# Nanobody mutations at the surface of Immunity protein 51

An aspartate on a β-strand of Immunity protein 51, from Actinomycetes, marked the modelled binding site, where it paired with two arginines of a 119-residue nanobody. All structures and binding changes described here were computational predictions, not experimental observations.

Target sequence: MTQQPPGELDGARVLQFALIGPAQPATGNTFHFGDFPDVVRGLALACYEGGKSVYLFYCDAEWNVLTDTCHSTSQDAIDQARFEFGGLEFQDL

Starting nanobody: EVQLVESGGGLVQPGGSLRLSCAASGFTFSNYAMSWVRQAPGKGLEWIGRIRAPGSTLYNPSLKSLVTISRDNSKNTLYLQMNSLRAEDTATYYCARDRGAGAYALDIWGQGTTVTVSS

Predicted complex (target, then binder):
């Protein structure tokens, strides 16, 4: 998992990403249907073509998108991510 | 105006099948995840499942074998296929736009359509 995501995930253009390792503990502050915080290894901010929303993609070690959340701005997506995981460092792609 | 309108409910015999539809308007349907939720008479809400914008699905494990969620983005329509229906599947079925996190993740709801499973 140690690298970067692809430039596109599930048809959405990736803008920023963060890696999830031992330095990024899950907080437990948010419930997700499907209950998979233990398998999340990466987060990506992405936009669908023609869309104004910014998606936060929750990805496994192979950058498969497990679930997502939808936000009005990149900062809102980052705020949600930091609510869920500590120690996050977002990087531009 | 953002709207979701469910249809396709009705009376069905045990063991039967039914396909519910949810017509969406007023937003870019193809860019949003959508969920189905049901409420049996006198009971709380039960989440059925979620379909993401690109089409992948996630289901309540207790219902996974009974339901299929699909979408047709060209028609702005969400579907719920239900098979092998039982009396306990009698409920009002709602579609909702799904932002993906928290108790308030379902931000726009339809009026619901009622399914009654009875002999």
């Amino acid at each position: 998992m140690t690298q970067q995501p692809p430039g596109e995930l599930d048809g959405a253009r990736v803008l920023q990403f963060a890696l999830i390792g031992p330095a990024q503990p899950a907080t437990g502050n948010t419930f997700h249907f499907g209950d998979f915080p233990d398998v999340v290894r990466g987060l990506a901010l992405a936009c669908y073509e023609g869309g104004k929303s910014v998606y936060l993609f929750y990805c496994d070690a192979e950058w498969n998108v497990l679930t997502d959340t939808c936000h009005s701005t990149s900062q809102d997506a980052i705020d949600q991510a930091r609510f869920e995981f500590g120690g996050l460092e977002f990087q531009d792609l | 105006e953002v709207q979701l309108v469910e249809s396709g409910g009705g009376l069905v015999q045990p063991g039967g099948s039914l396909r519910l539809s949810c017509a969406a308007s007023g937003f870019t349907f193809s860019n949003y995840a959508m969920s189905w939720v049901r409420q049996a008479p006198g009971k709380g809400l039960e989440w059925i499942g979620r379909i993401r914008a690109p089409g992948s699905t996630l289901y309540n494990p207790s219902l996974k074998s009974l339901v299929t969620i699909s979408r047709d983005n060209s028609k702005n329509t969400l579907y719920l296929q239900m098979n092998s229906l039982r009396a306990e599947d009698t409920a009002t079925y709602y579609c909702a736009r799904d932002r993906g996190a928290g108790a308030y993740a379902l931000d726009i709801w339809g009026q619901g359509t009622t399914v009654t499973v009875s002999s």

Residues are numbered sequentially along each chain, not by an antibody scheme. The aspartate, target Asp68, shared its strand with Thr67, Thr69 and Cys70, near a loop carrying Phe31, His32 and Phe33. Every mutation was made in the nanobody, and each design was compared with its parent sequence, the best found up to that point.

## Tyr32→Phe, Ala33→Ile, Pro54→Asp and Arg99→Trp

In CDR1, Tyr32 rested against target Cys70, and Ala33 grazed Tyr55 and Asp68. Pro54 in CDR2 lay against target Asp10, while Arg99 in CDR3 contacted Cys70 and hydrogen-bonded to its backbone. Given these mutations, the model expected greatly diminished binding and found no reliable pose. An aspartate beside target Asp10 may have been repelled, but no mutation could be singled out.

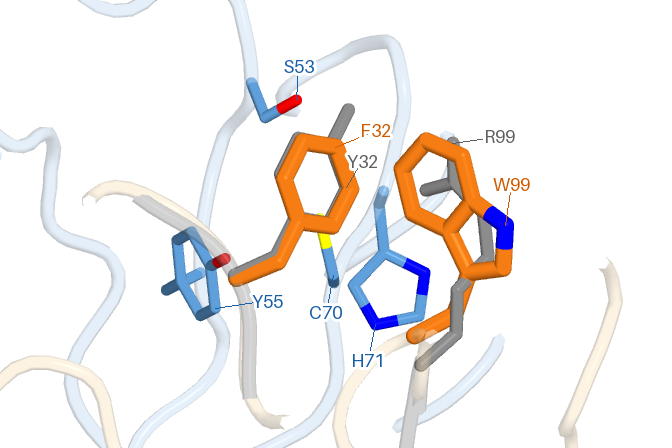
Arg99→Trp and Tyr32→Phe are overlaid on the parent pose, with old side chains in gray, new ones in orange, and target Ser53, Tyr55, Cys70 and His71 in blue. Throughout, dashed lines are the polar contacts of just the one model drawn; the text goes by what most predictions agree on, which may be fewer bonds.

## Gly102→Thr

Gly102 in CDR3 lightly touched target Thr30 and Phe31. Predicted binding after the mutation to threonine was reduced, and the nanobody could not be placed with confidence. A β-branched residue may have restricted a backbone shape available to glycine.

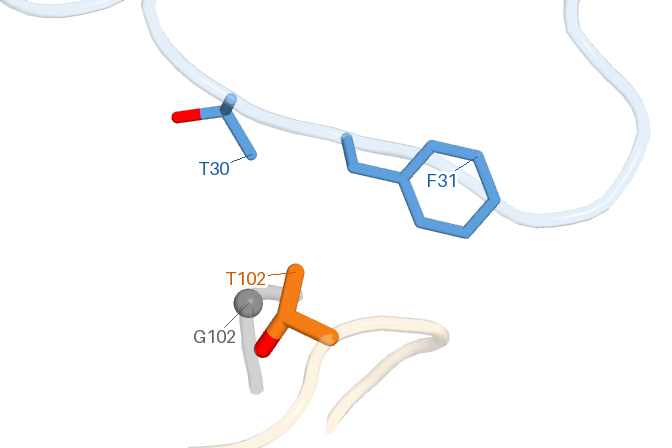
Gly102→Thr is overlaid on the parent pose beside target Thr30 and Phe31.

## Asn31→Trp

Asn31 in CDR1 hydrogen-bonded through its backbone to target Tyr55. The model judged the tryptophan variant detrimental and gave no dependable complex. A backbone bond does not require asparagine, so the difficulty may have been accommodating the large indole ring.

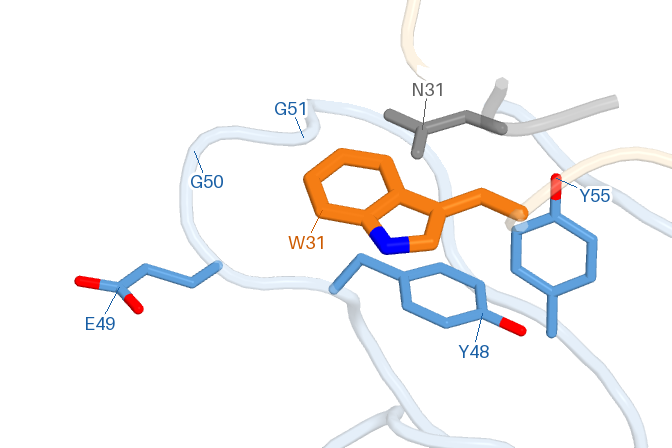
Asn31→Trp is shown with target Tyr48, Glu49, Gly50, Gly51 and Tyr55.

## Asn31→Asp, Tyr32→Phe, Arg52→Lys and Gly102→Ala

Arg52 in CDR2 formed salt bridges with target Asp10 and Asp68 and lay against Val65 and Thr67. Asn31 bonded to target Tyr55, Tyr32 touched Cys70, and Gly102 skimmed Thr30 and Phe31. Together, the mutations pushed predicted binding downward and left the pose uncertain. Although each was chemically conservative, lysine may have bridged two carboxylates less well than arginine's broad guanidinium group, and alanine may have constrained CDR3.

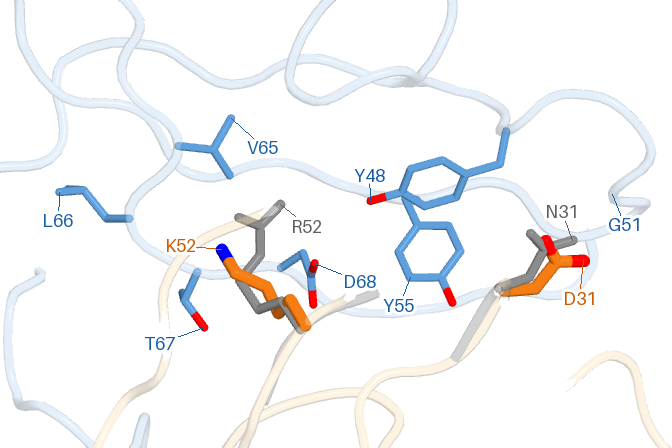
Arg52→Lys and Asn31→Asp are overlaid on the parent pose near target Tyr55, Val65, Thr67 and Asp68.

## Leu58→Asn

Leu58 in CDR2 leaned against target Phe36. Incorporating asparagine was predicted to leave affinity about the same, and the parent sequence was retained. Asn58 made only glancing contact with target Leu66 and Thr67, which suggested that the hydrophobic contact with Phe36 had contributed little.

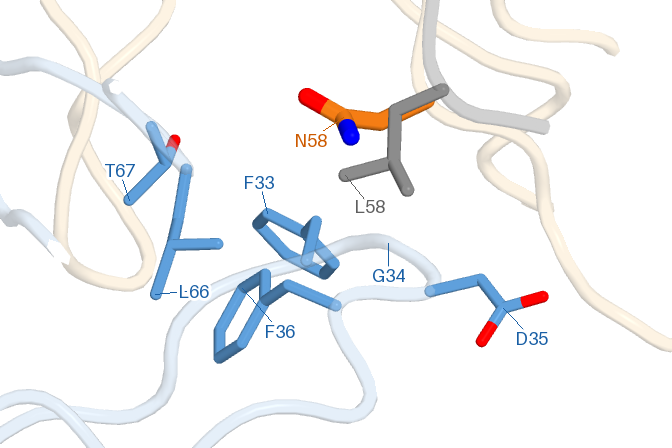
Leu58→Asn is shown with target Phe33, Phe36, Leu66 and Thr67.

## Pro54→Lys, Leu58→Glu, Ala101→Pro and Gly102→Glu

Pro54 and Leu58 contacted target Asp10 and Phe36, respectively. Ala101 and Gly102 both brushed target Thr30 and Phe31, and Ala101 also just reached His32, Thr69 and Gln80. For the modelled complex, this combination was a strongly affinity-reducing change, with no credible pose. Proline and glutamate side by side may have distorted CDR3, outweighing any attraction between the new lysine and target Asp10.

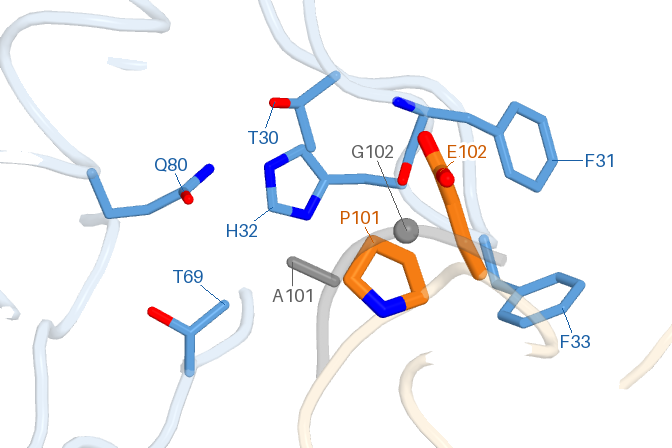
Ala101→Pro and Gly102→Glu are overlaid on the parent pose near target Thr30 to Phe33, Thr69 and Gln80.

## Arg52→Asp

Arg52 linked target Asp10 and Asp68 through salt bridges. Given aspartate in its place, the model expected diminished binding and did not settle on a pose. The charge reversal probably removed both bridges and brought a carboxylate into an already acidic patch.

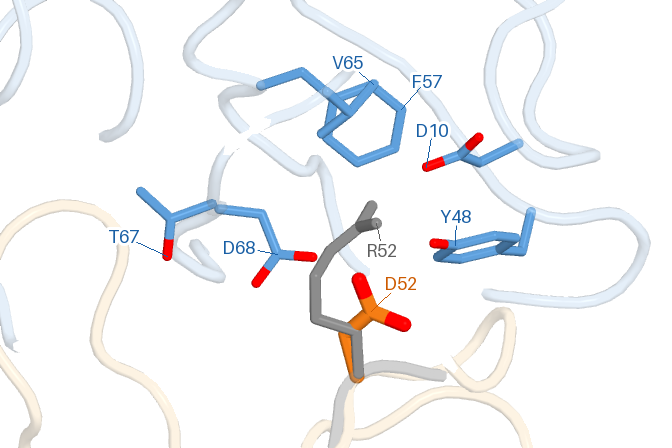
Arg52→Asp is overlaid on the parent pose near target Asp10, Val65, Thr67 and Asp68.

## Ala33→Val, Pro54→Tyr, Arg99→Ser and Ala101→Val

Ala33 lay at the edge of target Tyr55 and Asp68, and Ala101 sat loosely among Thr30 to His32, Thr69 and Gln80. Pro54 touched target Asp10, and Arg99 bonded to Cys70. Computed binding after these mutations was greatly reduced, with no trustworthy structure. Three positions gained bulk while the fourth lost a long side chain, and these effects could not be separated.

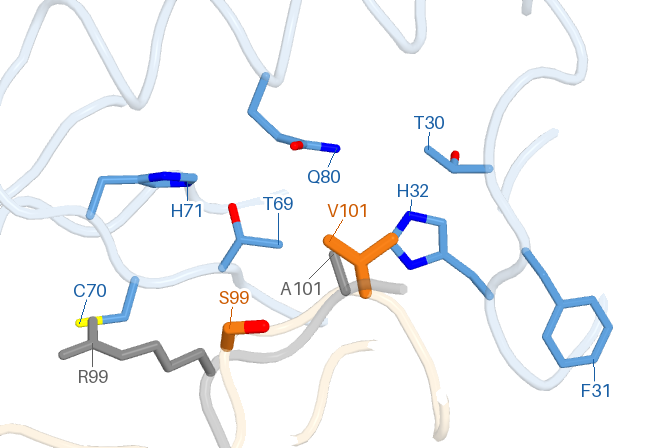
Ala101→Val and Arg99→Ser are shown with target Thr30 to His32, Thr69, Cys70 and Gln80.

## Ala101→Arg

Ala101 made marginal contacts with the target loop at Thr30 to His32, the strand at Thr69 and the helix at Gln80. The model rated the arginine variant highly detrimental and could not position it reliably. This junction may have been unable to accommodate so long a side chain or to satisfy its charge.

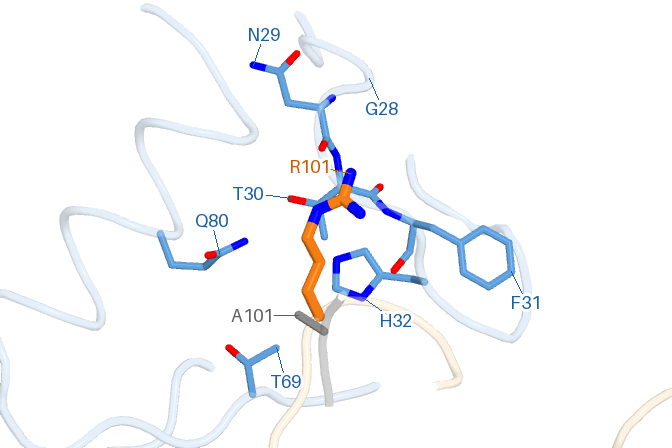
Ala101→Arg is overlaid on the parent pose near target Gly28 to His32, Thr69 and Gln80.

## Arg99→Gln

Arg99 paired backbone to backbone with target Cys70, lay against it and gave its backbone a further hydrogen bond. Glutamine pushed predicted binding sharply downward, and no convincing pose emerged. Glutamine could in principle keep the backbone pairing, so its shorter, polar side chain may have covered Cys70 less well than arginine's aliphatic stem.

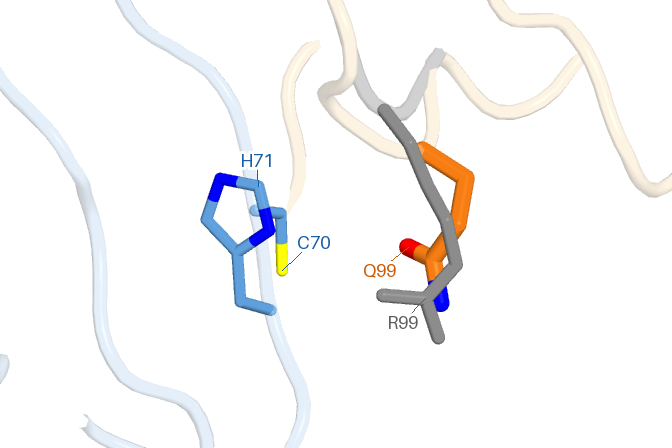
Arg99→Gln is overlaid on the parent pose beside target Cys70 and His71.

## Leu58→Asn, Arg99→Leu, Ala101→Leu and Ala103→Tyr

Leu58 touched target Phe36, Arg99 bonded to Cys70, and Ala101 had only light contacts, including Thr69 and Gln80. Ala103 in CDR3 had no consistent partner. Incorporating all four mutations was predicted to boost affinity greatly, and this design became the parent sequence.

Leu99 kept the backbone pairing and close contact with target Cys70, Leu101 fitted against Thr69 and Gln80, and Tyr103 met Phe33. Asn58 only skimmed target Phe33 and Gly34. Elsewhere in the nanobody, framework Trp47 gained contact with target Gly34, Leu106 reached Phe33, and the Gly100 backbone hydrogen-bonded to His32.

Broader nonpolar packing by CDR3 was the likely explanation, since Leu58→Asn alone had made little difference. No individual CDR3 mutation could be given the credit.

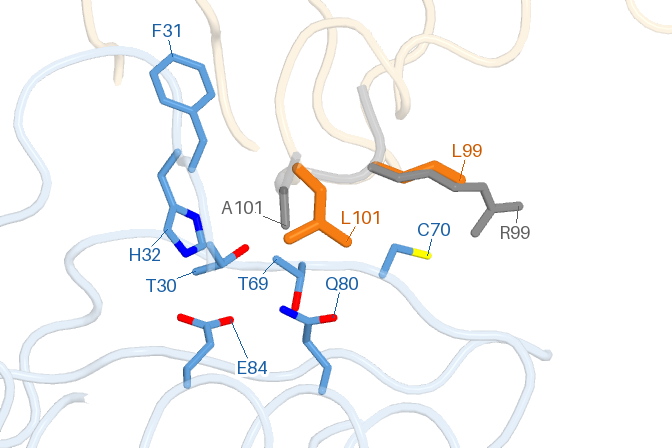
Ala101→Leu and Arg99→Leu are shown with target Thr30 to His32, Thr69, Cys70, Gln80 and Glu84.

## Pro54→Ser, Asn58→Thr, Leu99→Thr and Leu101→Ala

In the new parent sequence, Pro54 touched target Asp10, Asn58 grazed Phe33 and Gly34, and the two leucines covered Cys70, Thr69 and Gln80. For the modelled complex, these mutations were strongly affinity-reducing, and the pose became unreliable. Losing both leucines plausibly stripped packing from the target strand, although the CDR2 mutations may have contributed.

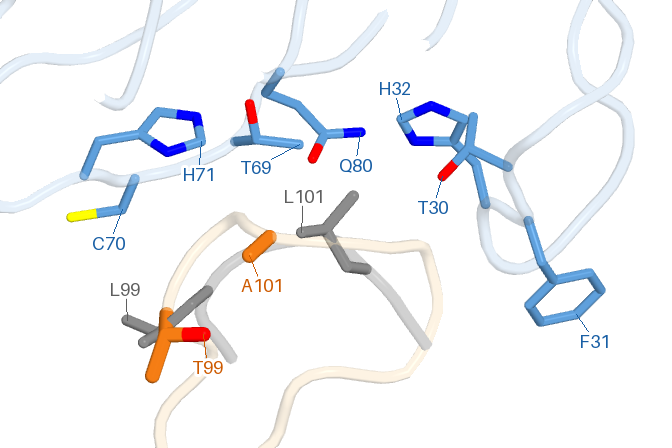
Leu101→Ala and Leu99→Thr are overlaid on the parent pose near target Thr69, Cys70 and Gln80.

## Gly102→Glu

Gly102 now lay in slight contact with target Phe31 and Phe33. Given glutamate here, the model expected greatly diminished binding and produced no well-defined complex. Lost backbone freedom was a possible cause, perhaps compounded by a charge beside two aromatic rings.

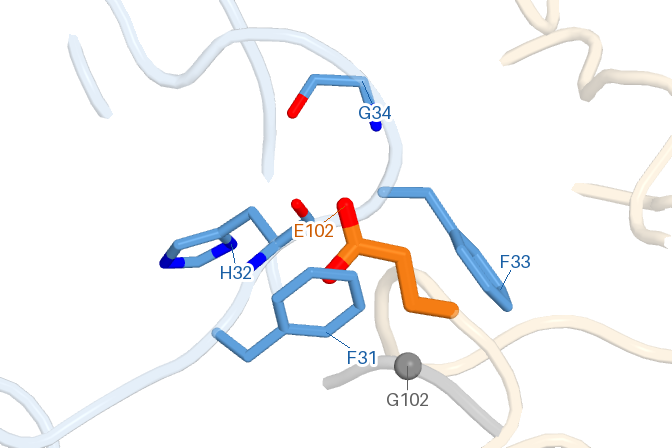
Gly102→Glu is overlaid on the parent pose beside target Phe31 to Gly34.

## Tyr32→Phe, Arg50→Tyr, Arg52→Phe and Pro54→Asn

Arg50 in CDR2 formed a salt bridge with target Asp68 and hydrogen-bonded to its backbone and to Thr67. Arg52 bridged target Asp10 and Asp68, while Tyr32 and Pro54 touched Cys70 and Asp10, respectively. Predicted binding after these mutations was much reduced, with no secure placement. Aromatic rings cannot replace salt bridges, so leaving the acidic patch unpaired probably accounted for part of the loss.

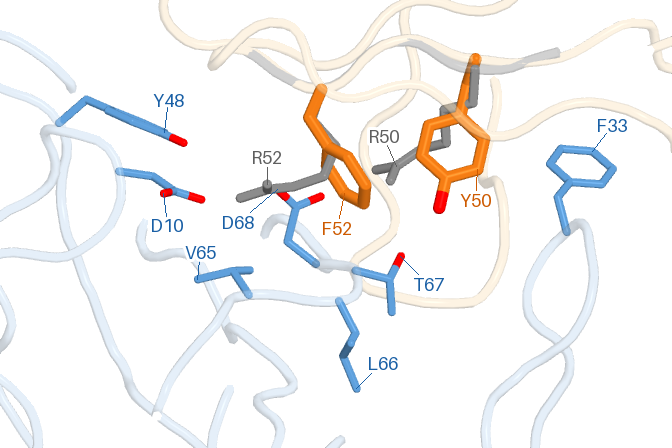
Arg52→Phe and Arg50→Tyr are overlaid on the parent pose near target Asp10, Val65, Thr67 and Asp68.

## Gly102→Tyr

Gly102, with no side chain, only skirted target Phe31 and Phe33. The model judged the tyrosine variant highly detrimental. Tyr102 did lie against target Phe31, His32 and Phe33, and it hydrogen-bonded to the Phe33 backbone. However, Gly100 lost its bond to target His32, and Leu101 lost contact with Gln80. Replacing glycine apparently rearranged CDR3 at a cost that the added contacts did not repay.

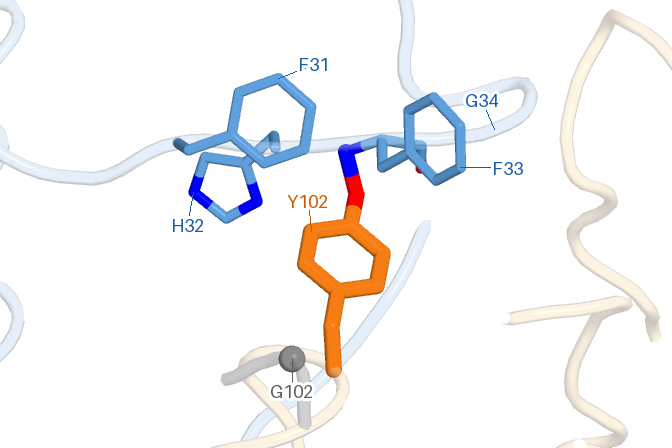
Gly102→Tyr is shown with target Phe31, His32, Phe33 and Gly34.

## Tyr32→Arg

Tyr32 in CDR1 sat against target Cys70. Arginine drove computed binding steeply downward, and the bound arrangement was left unresolved. A flexible, charged side chain was probably a poor substitute for a flat ring against the largely nonpolar cysteine.

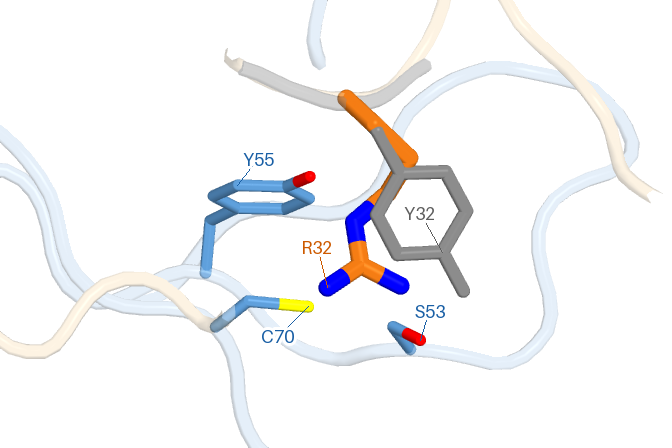
Tyr32→Arg is overlaid on the parent pose near target Ser53, Tyr55 and Cys70.

## Arg50→Ser, Asn58→Thr, Gly100→Gln and Tyr103→Val

Arg50 held target Thr67 and Asp68, and Asn58 brushed Phe33 and Gly34. In CDR3, the Gly100 backbone bonded to target His32, and Tyr103 rested on Phe33. Incorporating these mutations was predicted to reduce affinity greatly, and no reliable pose was found. The smaller residues at positions 50 and 103 may have weakened the charged and aromatic contacts at once, though their effects were not isolated.

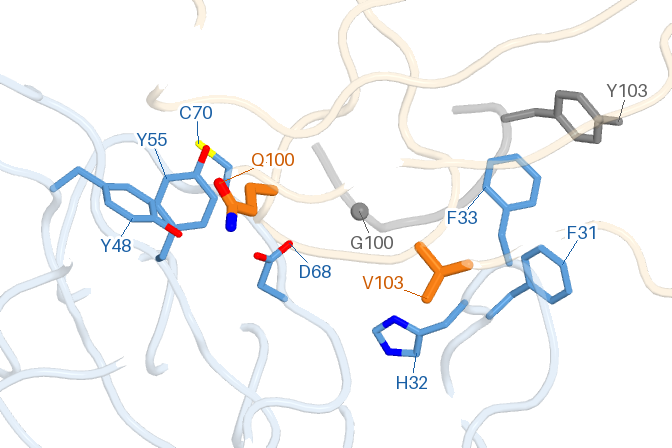
Gly100→Gln and Tyr103→Val are overlaid on the parent pose near target Phe31 to Phe33, Asp68 and Cys70.

## Ala105→Gly

Ala105 in CDR3 made no persistent contact with the target. For the modelled complex, glycine was a strongly affinity-enhancing change, and it was carried forward. Gly105 had no stable partner either, and the bond from Gly100 to target His32 disappeared, so contacts at the mutated position did not explain the gain. Added flexibility may have let CDR3 settle differently: in this design, Gly102 paired backbone to backbone with target Phe31. Tyr32 also hydrogen-bonded to target Ser53.

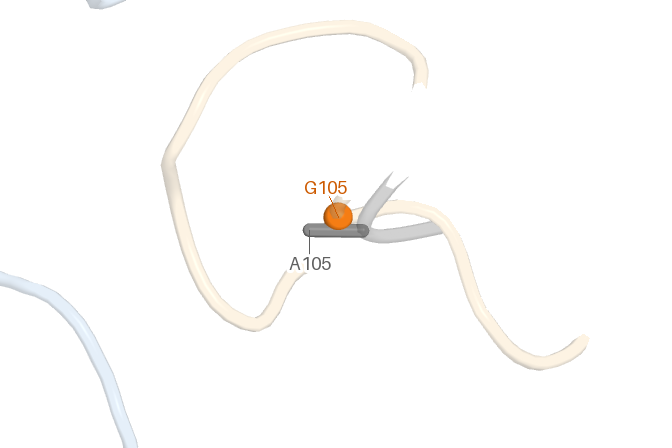
Ala105→Gly is shown with no target residue near enough to be drawn.

## The final design and the preferences of the target

The best design carried Leu58→Asn, Arg99→Leu, Ala101→Leu, Ala103→Tyr and Ala105→Gly. It was predicted to bind far better than the starting nanobody, and its interface was modelled with confidence.

Final sequence: EVQLVESGGGLVQPGGSLRLSCAASGFTFSNYAMSWVRQAPGKGLEWIGRIRAPGSTNYNPSLKSLVTISRDNSKNTLYLQMNSLRAEDTATYYCARDLGLGYYGLDIWGQGTTVTVSS

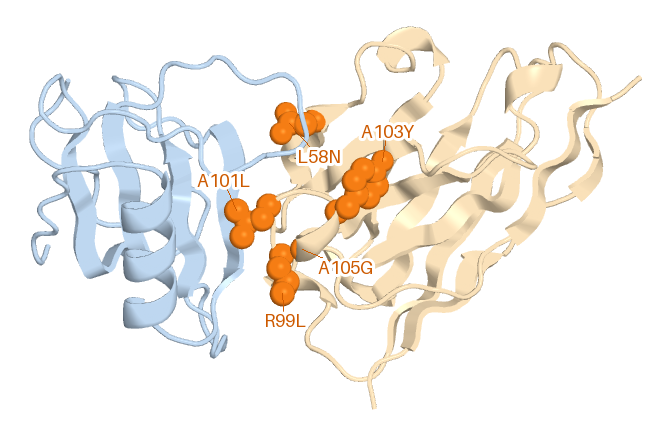
The whole final complex is shown with the target in pale blue, the nanobody in pale orange and the side chains that differ from the start as orange spheres.

The predictions favored a binder that combined positive charge at the acidic patch with nonpolar packing around it. Arginines at positions 50 and 52 paired with target Asp68, with Arg52 also reaching Asp10. An aromatic ring at 32 and leucine at 99 covered target Cys70, where the backbone pairing was preserved, and leucine at 101 fitted against Thr69 and Gln80. The large side chains of nanobody Trp47, Tyr103 and Leu106 gathered around target Phe33. Glycine was preferred at 102 and 105, probably for the loop shapes it allowed, while position 58 accepted either leucine or asparagine.

The predictions disfavored charge reversal at 52, tryptophan at 31, arginine at 32 or 101, and glutamine at 99. They also went against every design with a side chain at 102, even one that added contacts with the target.